# Loop contacts between a nanobody and a DUF190 domain-containing protein

## The target and its site

The target is a DUF190 domain-containing protein from Methylothermaceae, and the sequence shown may be one domain of it. The binder is a nanobody, which meets the target through its three variable loops, CDR1, CDR2 and CDR3. Structures and outcomes alike are computed: they reflect how good each interface is predicted to be, and no experiment stands behind them.

Target sequence: MSQNHQLVRIYTLEGEAPVDDVLRFLHDEERVSGVTLIRAVAGYGDSGKLHTTALLSLSLQLPLIIEFFDTSERVAAVIPRLRERFELRHIVHWPVTVDAP

Starting nanobody: EVQLVESGGGLVQAGDSLRLSCTASGRTFGLRFYAWFRQAPGKEREFVSVIRVSRGKTDYADSVRGRFSISADSAKNTVYLQMNSLKPEDTAVYYCAVASYLDPDGRVSQGTVVHWGQGTQVTVSS

Computed backbone of the complex, before any changes:
Amino acid sequence: MSQNHQLVRIYTLEGEAPVDDVLRFLHDEERVSGVTLIRAVAGYGDSGKLHTTALLSLSLQLPLIIEFFDTSERVAAVIPRLRERFELRHIVHWPVTVDAP
Amino acid sequence: EVQLVESGGGLVQAGDSLRLSCTASGRTFGLRFYAWFRQAPGKEREFVSVIRVSRGKTDYADSVRGRFSISADSAKNTVYLQMNSLKPEDTAVYYCAVASYLDPDGRVSQGTVVHWGQGTQVTVSS
Repeated sequence: MSQNHQLVRIYTLEGEAPVDDVLRFLHDEERVSGVTLIRAVAGYGDSGKLHTTALLSLSLQLPLIIEFFDTSERVAAVIPRLRERFELRHIVHWPVTVDAP
Repeated sequence: EVQLVESGGGLVQAGDSLRLSCTASGRTFGLRFYAWFRQAPGKEREFVSVIRVSRGKTDYADSVRGRFSISADSAKNTVYLQMNSLKPEDTAVYYCAVASYLDPDGRVSQGTVVHWGQGTQVTVSS
């Protein structure tokens, strides 16, 4: 039987979003199943400006992804509340299958 | 880092209008929530108004609703507080504040403020 789950990724940059407050919101208020913060070594967004650890980069803001998954019903409720509480640019989500015992 | 510079305070008569300005530094003006707070002598700093810059969405304390109007000019990185029908009870130091998120009521609490301006005095004489 398939499980109705969604994986969510919030794409942001160091210093742009209040990452600690978003994590606290997801953990304490929404109580989502789990949250992972992923720090990227390079990336670019709408500006086309490359963000990288290399000293030759014009930007020192590394890309960050706040990732979590939960049931589709929970995700549908959480995303609007995230957007009401925080100014977040890119939230991407898609269906996933969770292999649970 | 965000820096906030307030201006426009002064001494006015009851019934007068006054416009406060708050100019913000930095590249994230449209990604932030800006608020005005005020503090009368001997009282706690209280919420006055908030704007979500990206959407132009605003809220006001009940004591100022209908008299005060908050707005933003993204080209100038500036938030304004238009204060009409001023009363002696509006006398306070007015502070510009920036927050990264809203509380559950859709406002800014002191605990969500990232940075405060220096304050500008508004005095309303009867």

Residues are numbered sequentially along each chain. The site centres on the target's Arg83, Glu84 and Arg85, at a helix end, and on Phe86 and Glu87 in the loop that follows. Pro18 and Asp21 lie to one side, Glu14, Gly15 and Glu16 to another. The surface therefore mixes acidic and basic groups with one exposed aromatic ring.

In the starting model, binder Phe33 (CDR1) rests against target Phe86 and Glu87. Binder Arg52 (CDR2) hydrogen-bonds through its side chain to the backbone of Arg83, Glu84 and Phe86 and forms a salt bridge with Glu87. In CDR3, Leu102 hydrogen-bonds through its own backbone to Arg85. This design is the first reference; each candidate below is compared with the reference of its moment.

## The three loops around Arg83 to Glu87

F33L/L102H/D103Q in the binder, when compared with the reference, produces looser predicted binding, so the reference stands. Phe33 covers Phe86 and Glu87, Leu102 holds Arg85 through its backbone, and Asp103 touches Arg85 only lightly. The variant has no reliable modelled pose, so its new contacts are unknown. One possible reason is that leucine at 33 lacks the aromatic ring that faces Phe86.

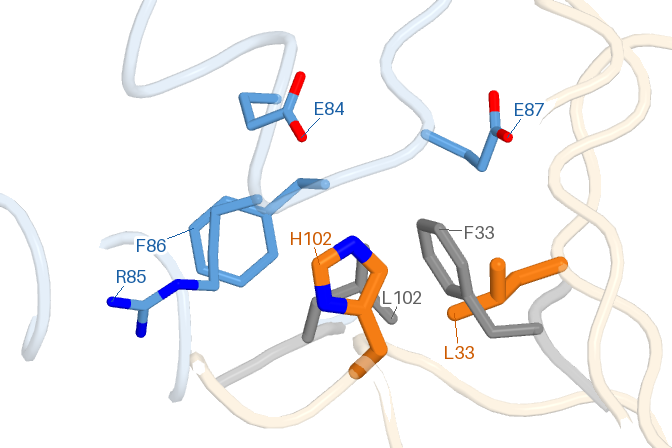
Close-up of L102H and F33L, with the old side chains gray, the new ones orange, and target residues Glu84, Arg85, Phe86 and Glu87 blue. Here and below, any dashes link polar atoms that lie close in one sampled model; the description keeps to bonds found in a majority of the models.

Per the prediction, F33H/S54R/Y101Q/P104W appears to compromise binding, and the reference is kept. Besides Phe33, the edits replace Ser54 (CDR2), hydrogen-bonded to Glu87; Tyr101 (CDR3), against Asp21 and Phe86; and Pro104 (CDR3), against Arg85. The new arrangement cannot be modelled with confidence. Glutamine's lack of an aromatic ring at 101 may contribute, but four edits share the result.

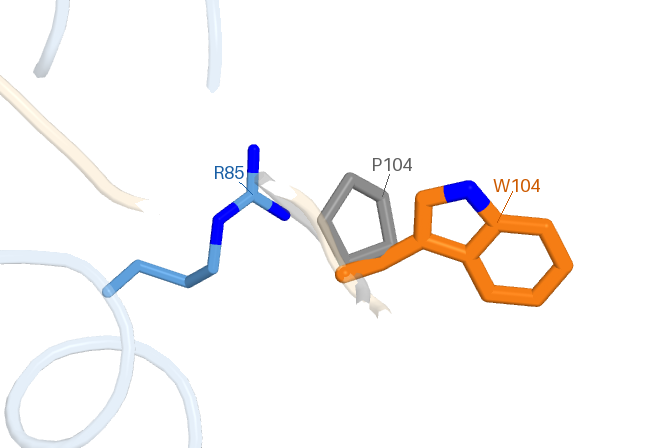
Close-up of P104W near target Arg85, with the variant laid onto the earlier design's pose.

Predicted binding of the target by this binder after G30Q/L31Q/R52F deteriorates; none of the three edits is carried forward. In CDR1, Gly30 grazes Glu87 and Leu31 sits against Glu16 and Glu87, while Arg52 makes the hydrogen bonds and salt bridge described above. What replaces these contacts is unclear from the model. Phenylalanine has no charge to offer Glu87, which plausibly makes R52F costly.

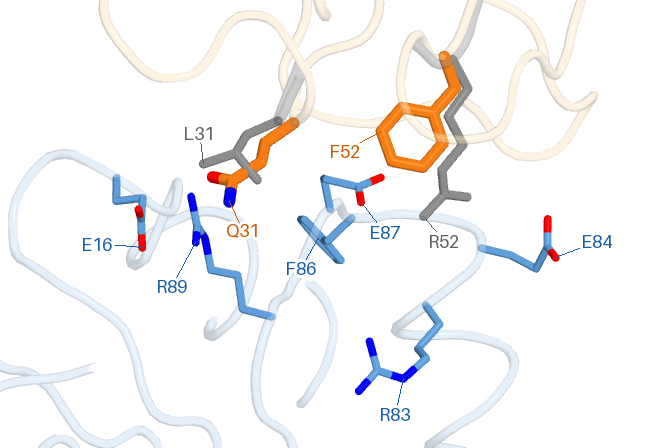
Close-up of R52F and L31Q, laid onto the earlier design's pose, with target residues Glu16, Arg83, Glu84, Phe86, Glu87 and Arg89.

In silico, the affinity of the R52H/Y101Q/L102E/D103F variant declines relative to the reference, which remains in place. The edits span Arg52's polar network, Tyr101's packing on Asp21 and Phe86, and the CDR3 stretch beside Arg85. No trustworthy pose shows what the new residues do. Histidine is usually a weaker positive partner for Glu87 than arginine, a possible factor that the other edits prevent from being isolated.

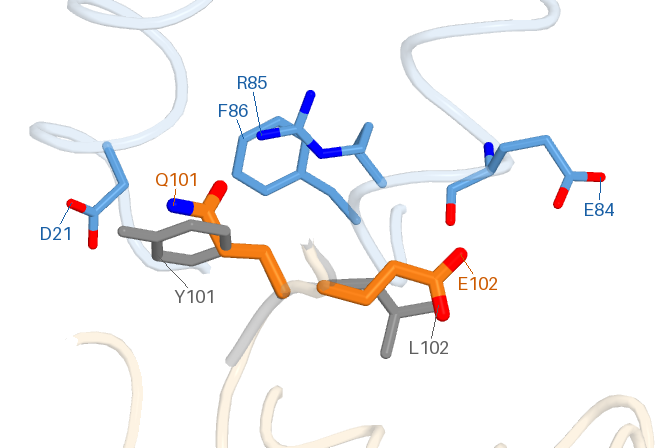
Close-up of Y101Q and L102E, laid onto the earlier design's pose, with target residues Asp21, Glu84, Arg85 and Phe86.

L102F/Q110K/V113N/V114G seems to diminish predicted affinity, and the reference does not change. Only Leu102 has a steady contact beforehand, its backbone hydrogen bonding to Arg85; Gln110, Val113 and Val114, further along CDR3, have none. The variant's pose is uncertain. Phenylalanine is bulkier than leucine and may disturb this stretch, though the contacts cannot separate that from the three more distant edits.

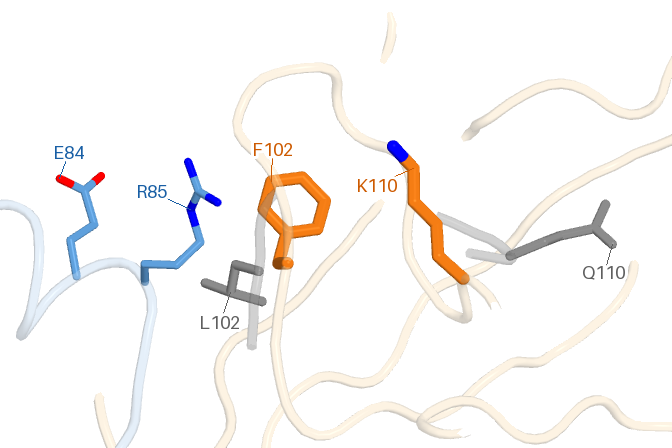
Close-up of L102F and Q110K, with target residues Glu84 and Arg85.

L31N/P104E in the binder, when compared with the reference, produces looser predicted binding, so both edits are dropped. Leu31 lies against Glu16 and Glu87 from CDR1; Pro104 lies against Arg85 from CDR3. The contacts of Asn31 and Glu104 are not resolved. Both edits swap a nonpolar side chain for a polar or charged one, which may weaken packing, although glutamate would carry the charge opposite to Arg85's.

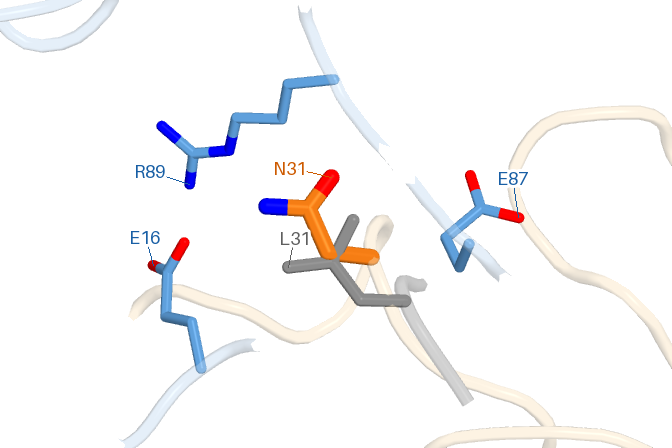
Close-up of L31N, with target residues Glu16, Glu87 and Arg89.

## From Glu87 across to Asp21

Per the prediction, R32S/S54K/S100K/T112S appears to boost binding by a large margin, and the variant becomes the new reference. In CDR1, Arg32 had no steady contact, whereas Ser32 hydrogen-bonds to Glu87 and rests on it. In CDR2, Lys54 gives up serine's hydrogen bond to Glu87 but packs against the same residue. In CDR3, Lys100 keeps serine's contact with Pro18 and adds packing and a salt bridge with Asp21. Residue 112 has no steady contact before or after. There is a cost: binder Arg55 loses its salt bridge with Glu84 and now lies near the like-charged Arg83. The new opposite-charge pairing at Asp21 is a likely contributor, but the gain belongs to the set.

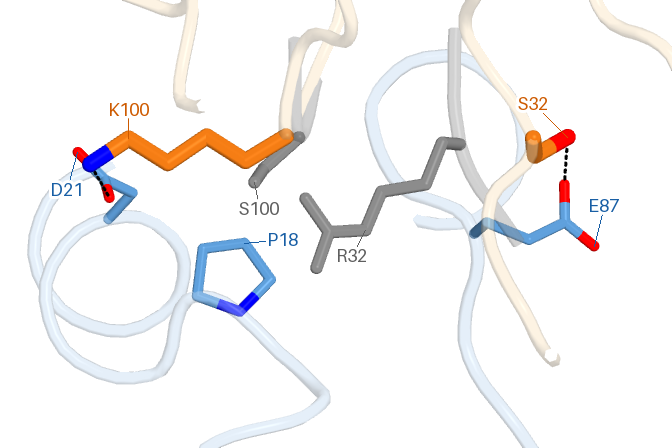
Close-up of S100K and R32S, with target residues Pro18, Asp21 and Glu87.

Predicted binding of the target by this binder after R27S/R52K/Y101A deteriorates sharply, leaving the reference as it was. Arg27 (CDR1) only brushes Gln61, so the larger established contacts at stake are those of Arg52 and Tyr101. The replacements have no dependable pose. Lysine keeps the positive charge at 52 but has fewer hydrogen-bonding groups than arginine, and alanine at 101 has no ring; either could matter.

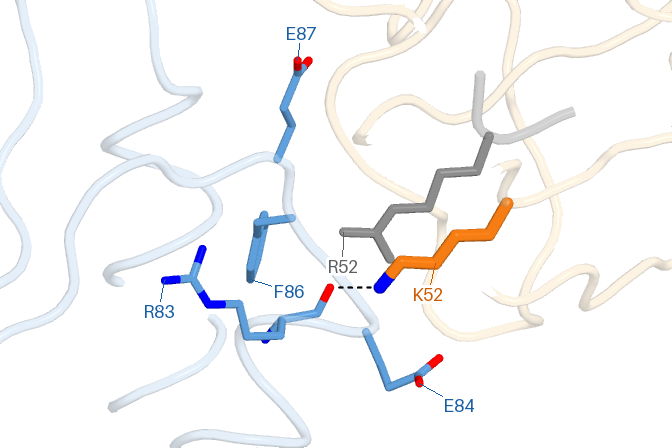
Close-up of R52K, with target residues Arg83, Glu84, Phe86 and Glu87.

## The aromatic at 101 and the base of CDR1

In silico, the affinity of the Y101F/V114S variant improves over the reference, and both edits are carried forward. Phe101 holds the same place as Tyr101, against Asp21 and Phe86, and residue 114 has no steady contact in either version. Elsewhere, Ser32 loses its hydrogen bond to Glu87 and Lys100 its packing on Asp21, though its salt bridge remains. The contact changes thus do not explain the gain; phenylalanine's less polar ring may suit the packing on Phe86 better.

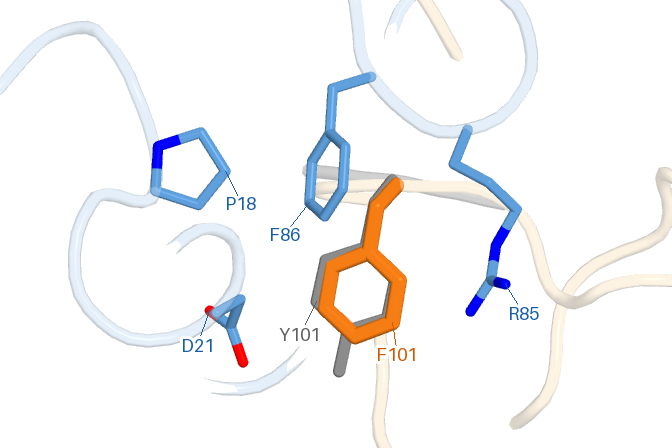
Close-up of Y101F, with target residues Pro18, Asp21, Arg85 and Phe86.

R27L/L31V/Q110L seems to enhance predicted affinity, and this variant is the new reference. None of the three new side chains makes a steady contact. Arg27 had merely brushed Gly15, and Leu31 had already lost its earlier packing in this reference. The one listed gain is nearby in CDR1, where the unedited Phe29 now packs against Gly15. That is a thin explanation, and the contacts do not show which edit helps.

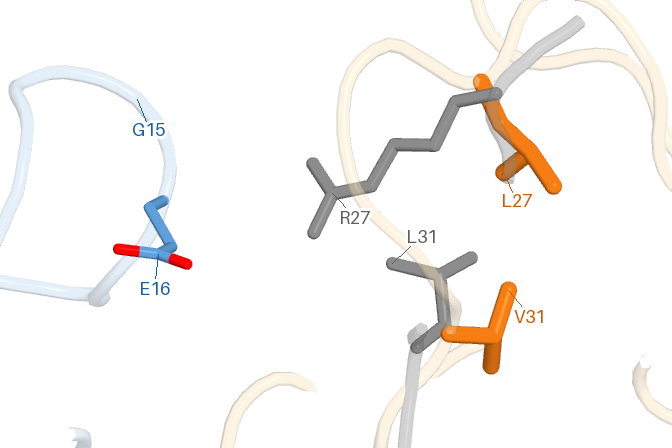
Close-up of R27L and L31V, with target residues Gly15 and Glu16.

## CDR1 and the Arg85 end of CDR3

T28G/S32N/L102F/D103P in the binder, when compared with the reference, produces far looser predicted binding, so nothing is carried forward. Thr28 grazes Gln61, Ser32 packs against Glu87, and Leu102 and Asp103 face Arg85. No confident picture of the new contacts exists. Proline removes the negative charge that Asp103 places near Arg85, one possible loss among four edits.

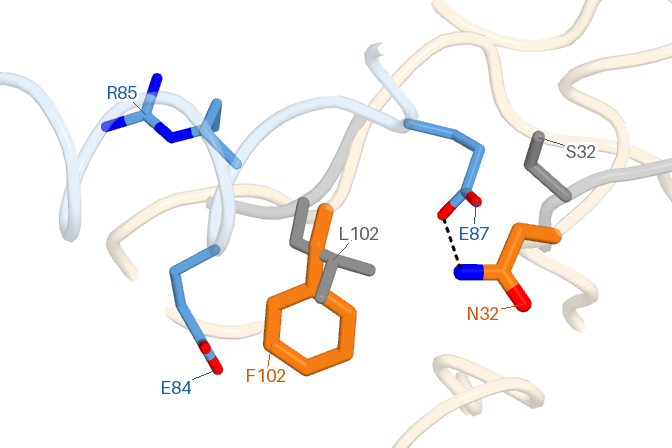
Close-up of L102F and S32N, with target residues Glu84, Arg85 and Glu87.

Per the prediction, R55Y/F101L/L102F/D103S appears to compromise binding severely, and the reference holds. Arg55 (CDR2) now has only a slight contact with Arg83, while Phe101 packs on Asp21 and Phe86, and Leu102 anchors Arg85 by its backbone. The replacements cannot be placed reliably. Leucine at 101 is nonpolar but not aromatic, so a lost ring against Phe86 may be part of the cause.

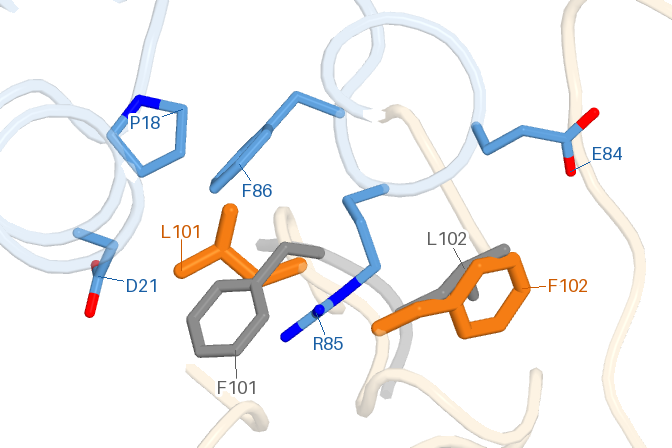
Close-up of F101L and L102F, laid onto the earlier design's pose, with target residues Pro18, Asp21, Glu84, Arg85 and Phe86.

Predicted binding of the target by this binder after F101Y/D103S deteriorates, and the reference is retained. Here the variant does have a usable pose, and its contacts look unchanged: Tyr101 packs on Asp21 and Phe86 as Phe101 did, and Ser103 touches Arg85 as lightly as Asp103. The contacts therefore do not account for the loss. The added hydroxyl at 101 and the missing negative charge at 103 are both candidates for it.

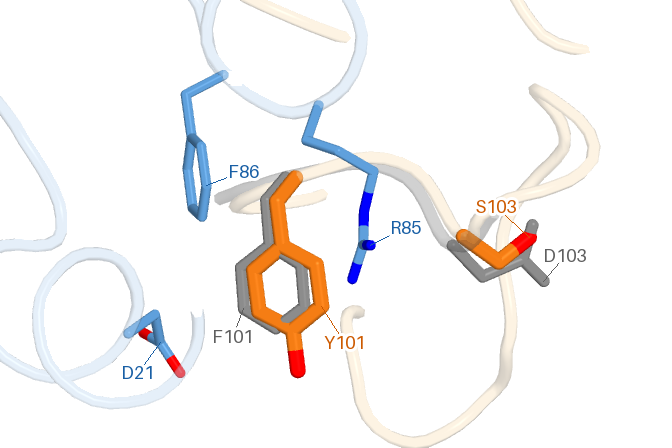
Close-up of F101Y and D103S, with target residues Asp21, Arg85 and Phe86.

In silico, the affinity of the F33Y/K100N/F101Y variant declines greatly relative to the reference, which stays in force. Phe33 and Phe101 both pack on Phe86, from CDR1 and CDR3 respectively, and Lys100 pairs with Asp21 while resting on Pro18. The variant's contacts remain undetermined. Asparagine is neutral and cannot keep the salt bridge with Asp21, which is a reasonable partial explanation.

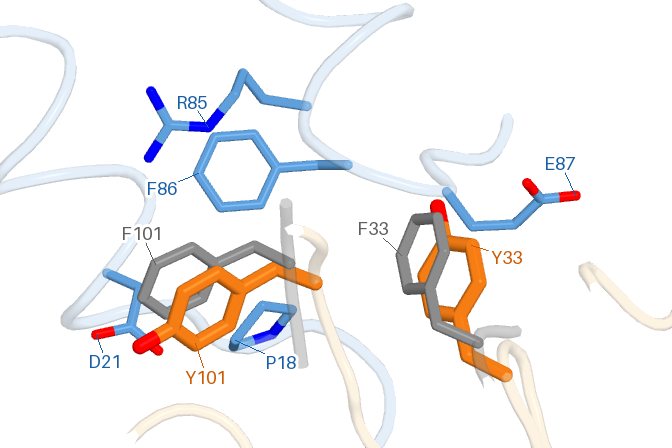
Close-up of F101Y and F33Y, with target residues Pro18, Asp21, Arg85, Phe86 and Glu87.

S32R/F101Y/L102F seems to diminish predicted affinity strongly, so the reference is unchanged. The edits affect Ser32's packing on Glu87, Phe101's on Asp21 and Phe86, and the residue whose backbone binds Arg85. The model gives no firm view of the result. Arginine could in principle attract Glu87, but it is much larger than serine, and its size may be the problem at 32.

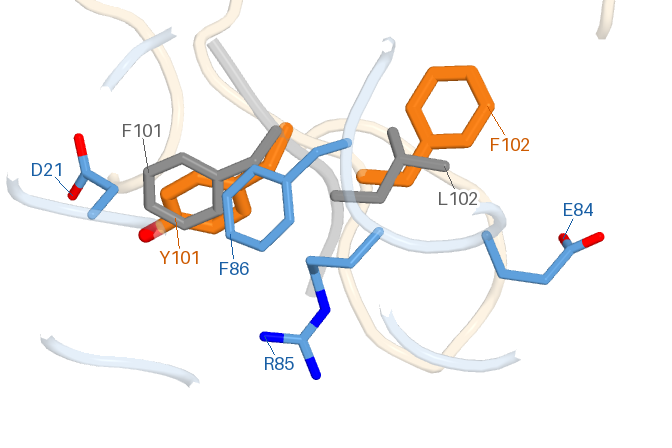
Close-up of F101Y and L102F, with target residues Asp21, Glu84, Arg85 and Phe86.

R55N/L102Y/D103G in the binder, when compared with the reference, produces much looser predicted binding, and all three edits are set aside. Arg55 and Asp103 make only slight contacts, with Arg83 and Arg85; Leu102's backbone hydrogen bonds to Arg85 are the substantial ones. Their fate in the variant is unknown. Glycine removes the acidic side chain facing Arg85, which may contribute alongside the bulkier tyrosine.

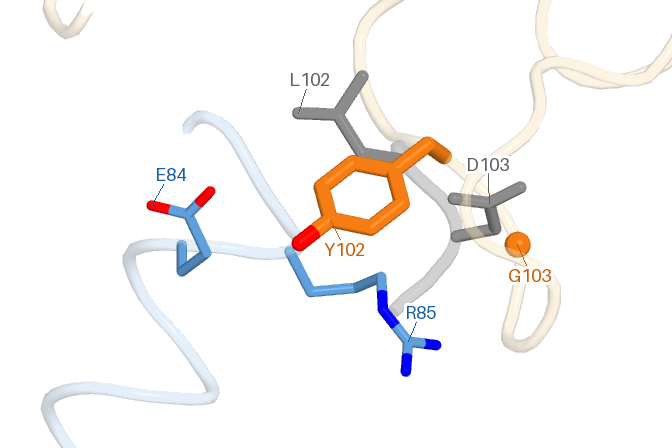
Close-up of L102Y and D103G, with target residues Glu84 and Arg85.

## The CDR1 edge, Arg52 and the flanking aromatics

Per the prediction, T28V/F29Y/K57N/L102I appears to compromise binding, and the reference is kept. The pose is usable and even shows gains. Tyr29 keeps phenylalanine's packing on Leu13, Gly15, Glu16 and Gln61 and adds a hydrogen bond to the backbone of Glu14. Ile102 keeps the backbone hydrogen bonds to Arg85 and packs on it, as does the unedited Phe101. Val28 still only grazes Gln61. Asn57 (CDR2), being neutral, loses lysine's salt bridge with Glu84, but Arg55 forms one there instead. The contacts alone leave the decline unexplained.

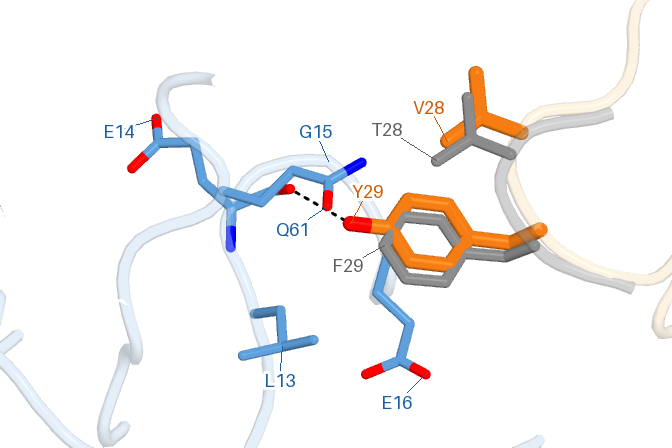
Close-up of F29Y and T28V, with target residues Leu13, Glu14, Gly15, Glu16 and Gln61.

Predicted binding of the target by this binder after F33I/R52V/R55K deteriorates markedly, and the reference survives. Phe33's packing and Arg52's polar network are both put at risk, whereas Arg55 contributes only a slight contact. The new side chains lack a credible pose. Valine can neither pair with Glu87 nor hydrogen-bond through its side chain to the target backbone, a likely though unisolated cost.

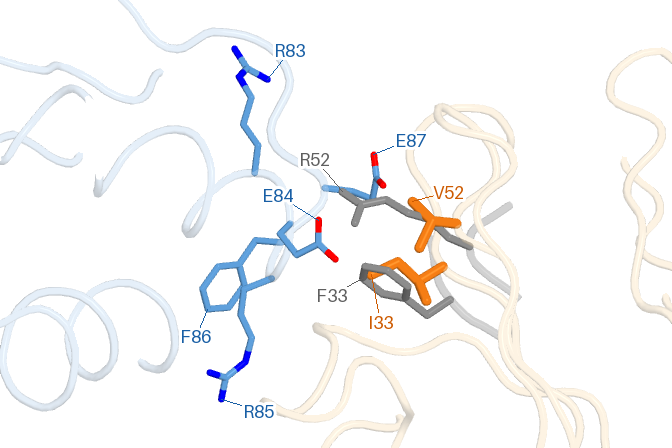
Close-up of R52V and F33I, with target residues Arg83, Glu84, Arg85, Phe86 and Glu87.

In silico, the affinity of the S32Y/F101W variant declines heavily relative to the reference, so neither edit is adopted. Ser32 packs on Glu87 and Phe101 on Asp21 and Phe86; how the replacements sit is not known. Both are larger than the residues they replace. Since tryptophan is still aromatic, the size of the side chain may matter at 101 as well as its ring.

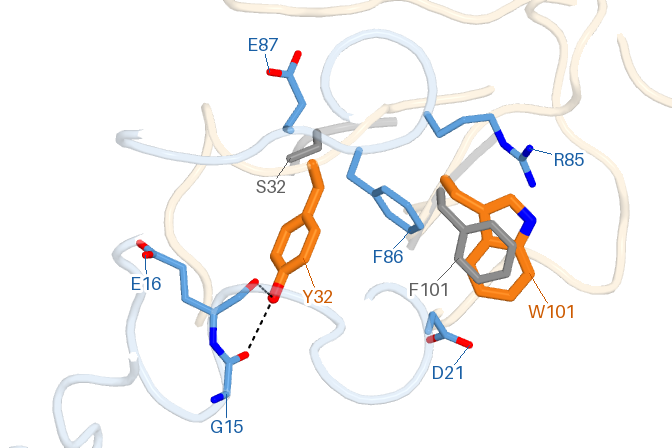
Close-up of F101W and S32Y, with target residues Gly15, Glu16, Asp21, Arg85, Phe86 and Glu87.

The best design overall is thus the reference set by R27L/L31V/Q110L, which also carries R32S/S54K/S100K/T112S and Y101F/V114S. It is predicted to bind far better than the starting nanobody.

Best design: EVQLVESGGGLVQAGDSLRLSCTASGLTFGVSFYAWFRQAPGKEREFVSVIRVKRGKTDYADSVRGRFSISADSAKNTVYLQMNSLKPEDTAVYYCAVAKFLDPDGRVSLGSVSHWGQGTQVTVSS

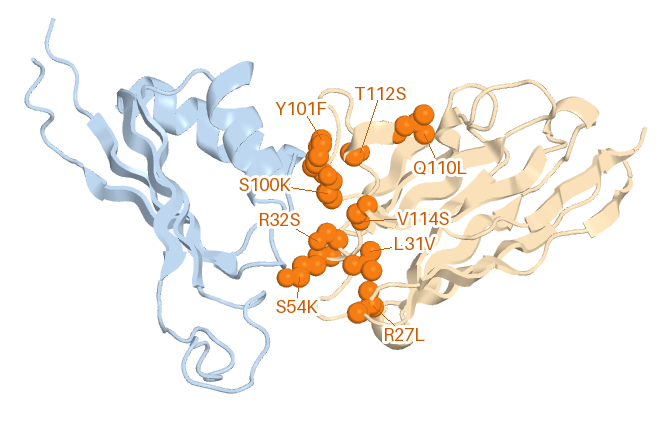
The whole final complex, with the target pale blue, the binder pale orange, and the side chains that differ from the start shown as orange spheres.

## What this target wants from a binder

The predictions favor a positive, hydrogen-bonding side chain at 52, facing Glu87 and the backbone of Arg83, Glu84 and Phe86. Arginine fills this role; Phe, His, Lys and Val all appear in losing sets, so charge alone may not be enough.

They favor phenylalanine at 33 and 101, against Phe86. Leu, His, Tyr and Ile at 33 and Gln, Ala, Leu, Tyr and Trp at 101 accompany losses, always with other edits. Tyrosine at 101 does serve in earlier references, so it is workable but apparently second best.

Around the acidic residues, lysine suits 100, beside Asp21, and 54, beside Glu87; Lys57 also pairs with Glu84. A small serine at 32 is favored over Asn, Arg or Tyr. These preferences come from combined edits and remain provisional.

Near Arg85, the safest course is to keep Leu102, Asp103 and Pro104. What Leu102 supplies is mainly its backbone, and isoleucine preserves those hydrogen bonds, yet every set that changes 102 or 103 loses. At the edge of CDR1, Phe29 provides useful nonpolar packing, and leucine at 27 and valine at 31 are tolerated in the best design.

What to avoid, on these predictions, is removing the charge at 52, trading the rings at 33 and 101 for polar or small groups, and placing bulk at 32. It is also unwise to judge by contacts alone, since some candidates keep or gain contacts and are still predicted to bind less well.